The starting design is an 82-residue minibinder that lays a helix, a strand and the loop between them against its target, a WD40 repeat domain-containing protein from Streptomyces.

Target sequence: MAISPDGAWLATASEDKTVRIWDRASGTCTATLIGHTSGVRSVAISPDGTWLATASSDGTVRVWDPVSGTCTATLTRHTGEAWSVAISPDGTWLATTDGYDGTVRVWDRASGNCTATLTGHTDRVRSVAISPDGTWLATASEDETVRIWDRASGTCTNTLTRHTDKVWSVAISPDGTWLATASEDETVRIWDAGNHRVLTLVRADGPLYSCLWAPDGRSIAVAGDRGLYLYKFHP

Starting design: DDDDDEEVEVVEEELELGGGEKYSLKLEFTAKFKDDSVDLDMKVDVENEKGEKITREDAKDLLEFVHFYWTQVYEKFKKKLQ

Structure prediction before any mutation:
């Protein structure tokens, strides 16, 4: 699911392989996005709220107009499931993950062309985050690592190897200074984005599936199978 | 520290997410105003109505709601400083 930047509408993945658009004020379904032939795994809404991207187990990422409900592009180079999609802060490009071959692909929004293929992960890539200035990416994988990538060159600039099980989620703080990573190893780790050192580790009582930063960059929220957790971060 | 005025905002949502699971979500925000800034604390309570574990898919969706309200409330209180 994703909520539009202004909160006026949201997009939900359904068991029927569709994505539905909902007006939040009325609670009514205003569009049904039909085209995917298998489960929808990830939904991302553009920063200006004018388009959205969906990643599916059918191996495609689709781009949609949320008002008309029409598919405007299909990104098809994935060798298996498309698991995650992230949209750049300026809305001009996307990053997508392949569920099987450990690659991350970068796409130009206007042309729909794949402009880079980021290789290095040795298992499924579950999460991709784009830095606030759009100059680098972070990826989390079932290979127990997080990788940092330079956007312009497409090269891996660092591999974060402290987790001891699958990494489900990576999030970049609003100012780009910090990373948060959530893992099956029952930890969330906070990293300095510039020098890639672990600043803190917090242990939970179960697997951790998703993390995000508070809007002020001073807290993280983490979700696992046992609940939601809040950690205040004081650099 | 001074005794600052505090404002509290509570958001409560009952959600049925993609797997058909129903959740109660309660967010309690406490804003403390100091000079030119706001310090916003949040407490979150989530409960699956059946008492079952949160699925990996639902965990992401729950955090999406948390992030949205956190951002809205934060921006609302930042505007009070203008």
């Amino acid at each position: 699911m994703a909520i539009s930047p202004d909160g006026a509408w949201l997009a939900t993945a359904s068991e029927d392989k569709t994505v539905r658009i909902w007006d939040r004020a009325s609670g009514t379904c205003t569009a049904t996005l039909i085209g995917h032939t298998s489960g929808v795994r990830s939904v991302a809404i553009s920063p200006d709220g004018t388009w959205l991207a969906t990643a599916s187990s059918d191996g495609t990422v689709r781009v949609w107009d949320p008002v008309s409900g029409t598919c405007t592009a299909t990104l098809t180079r994935h060798t298996g499931e498309a698991w995650s999609v992230a949209i750049s802060p300026d809305g001009t490009w996307l990053a997508t993950t392949d569920g099987y071959d450990g690659t991350v692909r970068v796409w130009d929004r206007a042309s729909g062309n794949c402009t880079a293929t980021l290789t290095g992960h040795t298992d499924r890539v579950r999460s991709v985050a784009i830095s606030p200035d759009g100059t680098w990416l972070a990826t989390a994988s079932e290979d127990e690592t997080v990788r940092i990538w330079d956007r312009a060159s497409g090269t891996c600039t660092n591999t974060l190897t402290r987790h001891t099980d699958k990494v489900w989620s990576v999030a970049i703080s609003p100012d780009g200074t910090w990373l948060a990573t959530a893992s099956e190893d029952e930890t969330v780790r906070i990293w300095d984005a510039g020098n890639h050192r672990v600043l803190t580790l917090v242990r939970a009582d179960g697997p951790l599936y998703s993390c995000l930063w508070a809007p002020d960059g001073r807290s993280i929220a983490v979700a696992g199978d046992r609940g939601l957790y809040l950690y205040k971060f004081h650099p | 520290d001074d005794d600052d005025d505090e404002e509290v905002e509570v958001v409560e949502e009952e959600l049925e997410l993609g797997g058909g699971e129903k959740y109660s979500l309660k967010l309690e925000f406490t804003a403390k105003f100091k000079d030119d800034s706001v310090d916003l604390d949040m407490k979150v309570d989530v409960e699956n109505e059946k008492g079952e574990k949160i699925t990996r898919e639902d965990a992401k969706d729950l955090l999406e709601f948390v992030h949205f309200y956190w951002t809205q409330v934060y921006e609302k209180f930042k505007k009070k400083l203008q």

The binder's helix spans target residues including Y209, L212 and P215, its strand runs past target L228, L230 and K232, and its loop meets target D225. Every structure and binding outcome here is computed rather than measured. Each trial makes swaps in the parent sequence, the best design up to that point.

## Trial 1: H67S/Y74L

The H67S/Y74L mutant should bind about as well as the parent sequence, which is retained. Serine at binder position 67 touches target L212 as histidine does, while leucine at 74 keeps target P215 but loses D216. Neither ring appears essential.

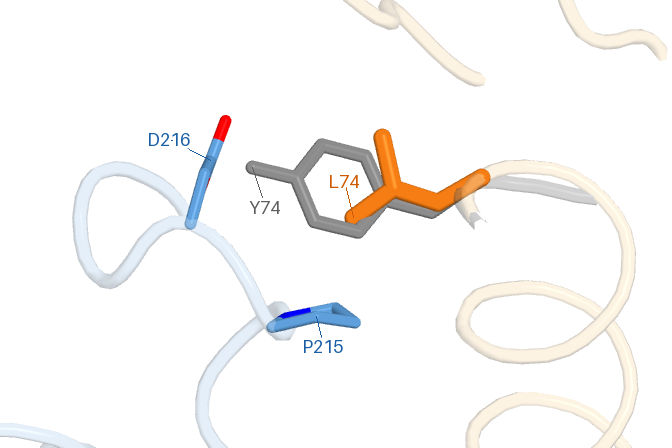
Y74L near target P215 and D216, with the old side chain gray, the new one orange and target residues blue. In every panel, a dashed line is a polar contact in that particular model; the text goes by what most predictions agree on, which may be fewer bonds.

## Trial 2: E57D/H67V

With E57D/H67V, predicted binding rises, and both swaps carry forward. Binder V67 keeps the contact with target L212, a nonpolar partner that may suit valine better than histidine. Binder position 57, previously without a lasting contact, now places aspartate near the like-charged target E15. Binder L40 also gains a backbone hydrogen bond to target K232. Neither swap can be credited alone.

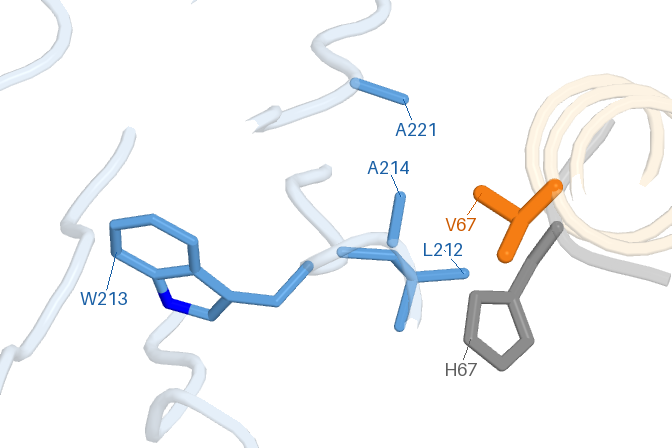
H67V among target L212, W213, A214 and A221.

## Trial 3: W70Y/Y74L

For the W70Y/Y74L variant, modelled affinity stays roughly level, and the parent sequence stands. Tyrosine at binder position 70 keeps target A214, trades P215 for S219 and L230, and hydrogen-bonds to D216 and S219. Leucine at 74 only grazes target D216. The new bonds may offset the lost packing.

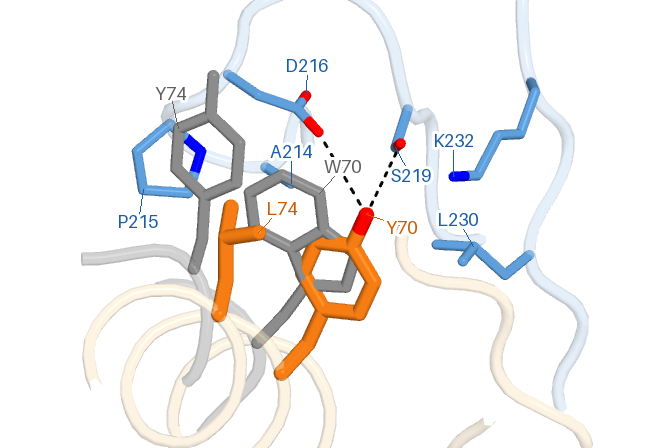
W70Y/Y74L beside target A214, P215, D216, S219 and L230.

## Trial 4: L17I/V44S

The L17I/V44S mutant is expected to bind much like the parent sequence and is not adopted. Binder position 17 has no lasting target contact in either form. At 44, valine's packing against target L228 gives way to a hydrogen bond from serine to that residue's backbone, possibly an even exchange.

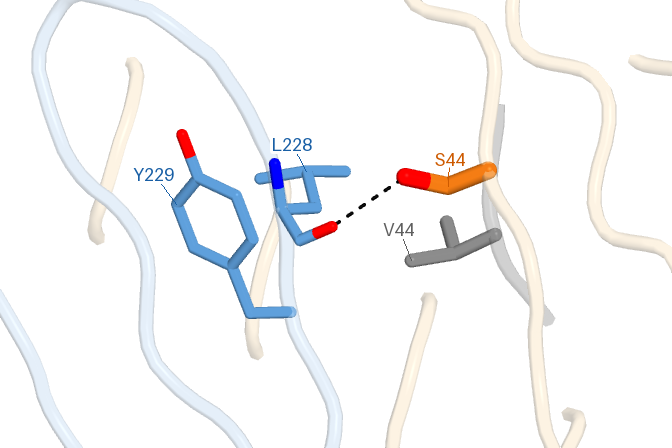
V44S beside target L228 and Y229.

## Trial 5: L40Y/E64W

With L40Y/E64W, predicted binding drops sharply, and the pair is discarded. Binder position 40 keeps its backbone bond to target K232, and tryptophan at 64 adds packing and a hydrogen bond to target M1 while retaining L212. Binder D41, however, loses its salt bridge to target K232. The added bulk may disturb neighboring contacts.

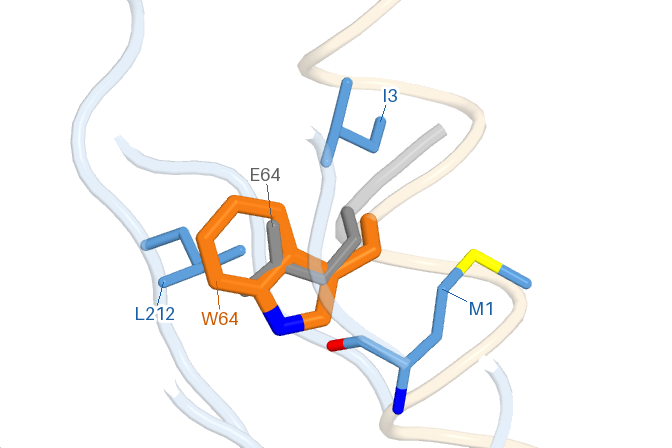
E64W near target M1, I3 and L212.

## Trial 6: I54Y/D61M

For the I54Y/D61M variant, computed affinity falls, so the parent sequence stays. Tyrosine at binder position 54 preserves the backbone hydrogen bond with target D225 and also reaches R226. Methionine at 61 gives up aspartate's hydrogen bond to the backbone of target M1 and most of its packing there. Either that loss or crowding in the loop could be responsible.

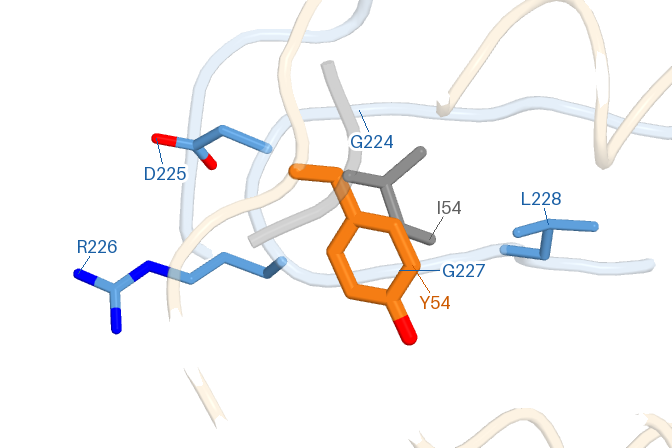
I54Y against target D225, R226 and G227.

## Trial 7: K60E/F68W

The K60E/F68W mutant should bind about as avidly as the parent sequence, which remains. Glutamate at binder position 60 rests on target S210, which lysine only brushes. Tryptophan at 68 keeps target I3 and R24 but loses G7. Together, the charge reversal and larger ring offer no evident advantage.

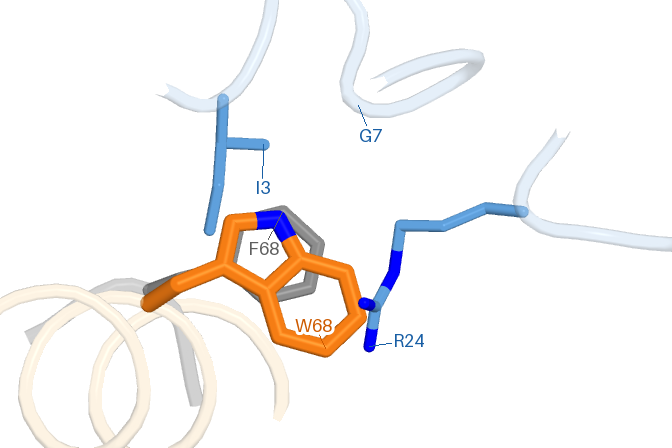
F68W near target I3, G7 and R24.

## Trial 8: V66A/Y69Q

With V66A/Y69Q, modelled binding rises, and both swaps join the parent sequence. Alanine at binder position 66 largely withdraws from target L228, and glutamine at 69 lacks tyrosine's hydrogen bond to target R24. These losses do not explain the gain. Binder D57 forms a salt bridge with target R41, which may help, although it also appears in trial 5.

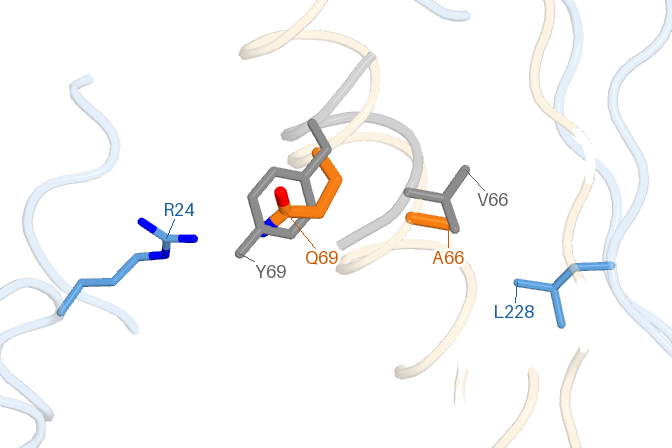
V66A/Y69Q with target R24 and L228.

## Trial 9: R56P/E64Q

For the R56P/E64Q variant, predicted affinity stays about level, and neither swap is kept. Proline at binder position 56 lies against target W168 and Y209 as arginine does, without placing a positive charge near target R126. Glutamine at 64 preserves the contact with target L212. Neither binder charge seems necessary.

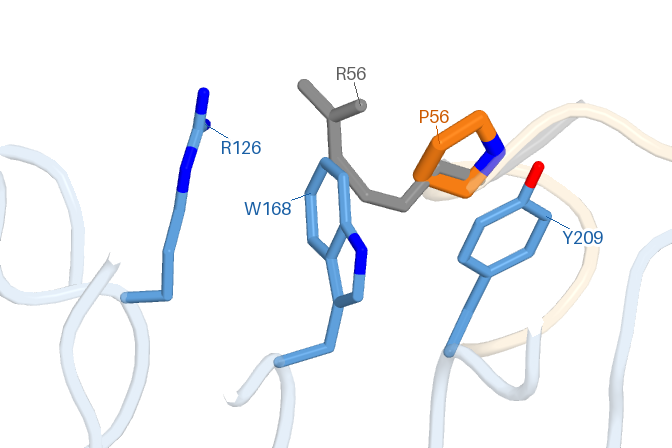
R56P near target R126, W168 and Y209.

## Trial 10: L63D/Y74L

With L63D/Y74L, computed binding drops steeply, and the pair is rejected. Binder L63 nestles among target S210, C211, L212, A221, V222, A223 and L228, whereas aspartate holds no stable contact. The binder shifts, and position 74 leaves target D216. Since Y74L is tolerated in trials 1 and 3, the likelier cause is the cost of burying a charge in a largely nonpolar pocket.

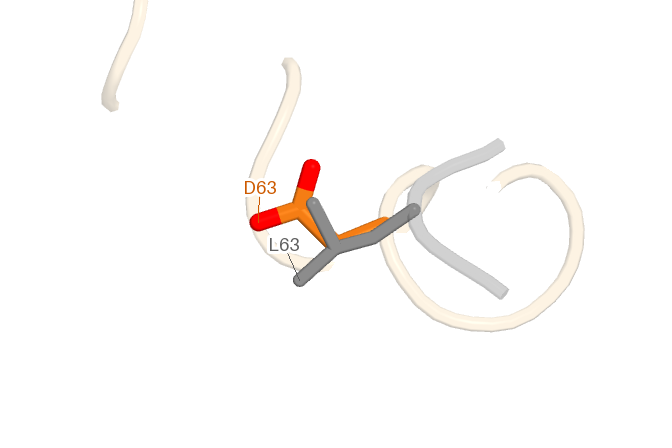
L63D, with the old binder laid onto the new pose and no target residue close enough to draw.

## Trial 11: V44D/I54F

The V44D/I54F mutant should bind far less avidly than the parent sequence and is set aside. Aspartate at binder position 44 still touches target L228, probably a poor neighbor for a charge. Phenylalanine at 54 keeps the backbone bond with target D225 and adds R226, while binder L62 loses target L228. Either swap could contribute.

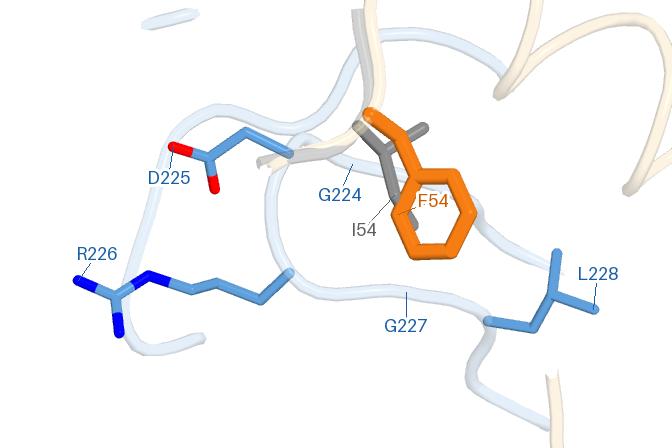
I54F against target D225, R226, G227 and L228.

## Trial 12: L63F/Q72N

For the L63F/Q72N variant, predicted affinity falls far below that of the parent sequence, which stands. The binder cannot be placed reliably, so its new contacts are unknown. Binder Q72 only skims target R24, whereas L63 is closely surrounded, suggesting, without proof, that phenylalanine overfills the pocket.

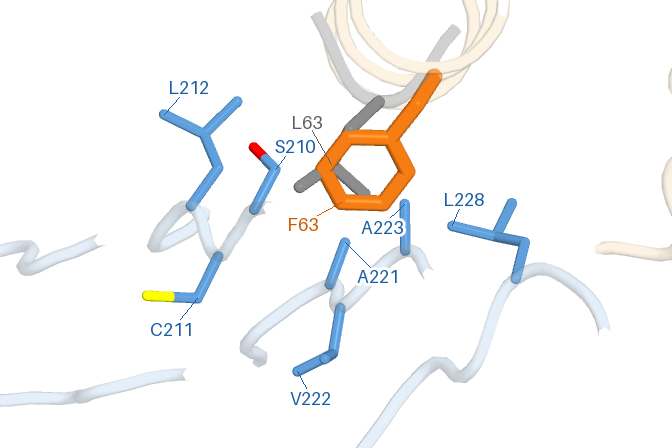
L63F with target S210, L212, A221, A223 and L228.

## Trial 13: L40Y/I54L

The L40Y/I54L mutant is expected to bind far more weakly than the parent sequence and is dropped. Both positions keep their backbone hydrogen bonds, to target K232 and D225 respectively, and small contact changes elsewhere do not explain so large a loss. L40Y also features in the decline in trial 5, but isoleucine's shape may matter too.

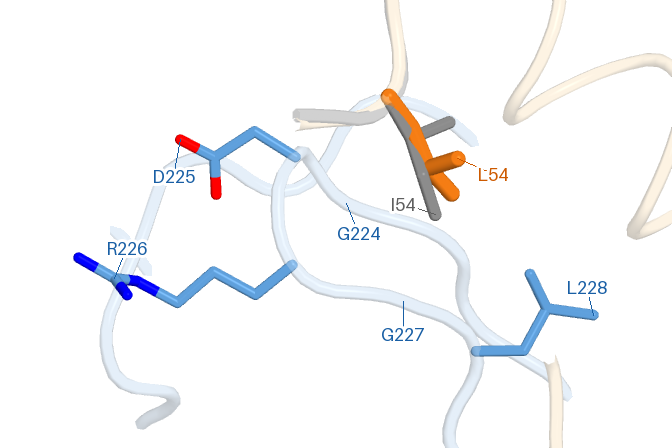
I54L beside target G224 through L228.

## Trial 14: R56K/Y74F

With R56K/Y74F, modelled binding holds roughly steady, leaving the parent sequence unchanged. Lysine at binder position 56 keeps target W168 and Y209 without the close approach to R126. Phenylalanine at 74 scarcely reaches target D216, a contact that again looks dispensable.

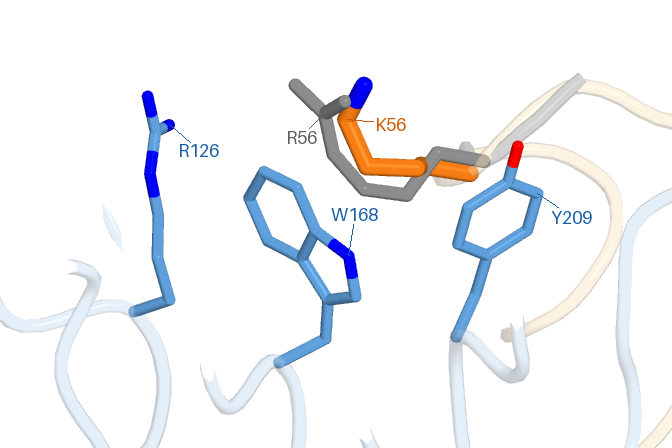
R56K near target R126, W168 and Y209.

## Trial 15: R56P/W70Y

For the R56P/W70Y variant, computed affinity stays about level, and the swaps are not retained. Binder P56 again rests on target W168 and Y209. Tyrosine at 70 covers target A214, P215 and L230 as tryptophan does and hydrogen-bonds to D216, so either ring appears to serve.

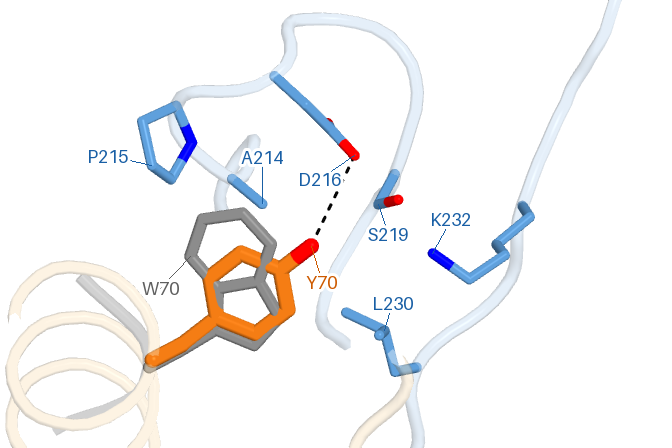
W70Y among target A214, P215, D216 and L230.

## Trial 16: I54N/T55W

The I54N/T55W mutant should bind much less avidly than the parent sequence and is discarded. Asparagine at binder position 54 loses both the backbone bond with target D225 and the packing on D225 and G227, and binder K53 loses its salt bridge to D225. Tryptophan at 55, replacing a threonine that hardly contacts the target, settles on target G227 and L228, apparently without making up for the loop's lost grip.

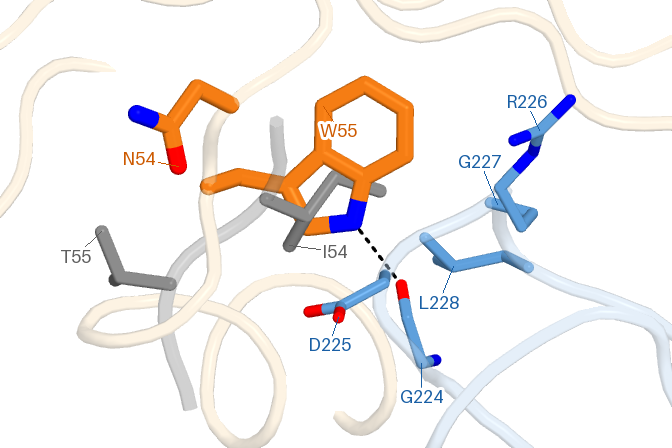
I54N/T55W beside target D225, G227 and L228.

## Trial 17: T55V/V67I

With T55V/V67I, predicted binding is little changed, and the parent sequence stays. Isoleucine at binder position 67 reaches beyond target L212 to A214 and A221. Valine at 55 makes no lasting contact, and binder K53 loses its salt bridge to target D225. The gains and losses may cancel.

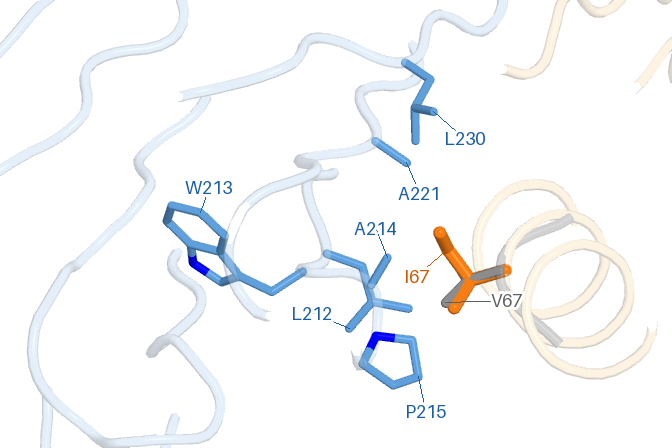
V67I among target L212, A214 and A221.

## What the predictions favor

The best design carries E57D/V66A/H67V/Y69Q. It is predicted to bind far better than the starting design, with a confidently modelled interface.

Final design: DDDDDEEVEVVEEELELGGGEKYSLKLEFTAKFKDDSVDLDMKVDVENEKGEKITRDDAKDLLEFAVFQWTQVYEKFKKKLQ

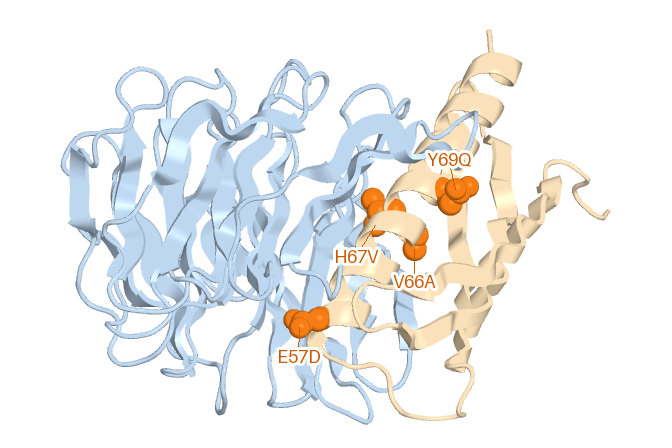
The final complex, with the target pale blue, the binder pale orange and side chains that differ from the start as orange spheres.

Because the swaps come in pairs, preferences at single positions are inferences. The predictions favor leucine at binder position 63, in the pocket lined by target L212, A221, A223 and L228, and isoleucine at 54, where the loop bonds to the backbone of target D225. Every variant replacing either fares worse. The favored design also keeps salt bridges from binder D39 and D41 to target K232, binder K53 to target D225, and binder D57 to target R41.

Along the binder's helix, the predictions favor alanine at 66 together with glutamine at 69, valine or isoleucine at 67, and an aromatic ring at 68 and at 70. Positions 56 and 74 accept varied side chains, and strand position 44 takes valine or serine. The predictions argue against charge or an aromatic ring at 63 and against remodelling the loop at 54, and, less clearly, against aspartate at 44, tyrosine at 40, methionine at 61 and tryptophan at 55 or 64.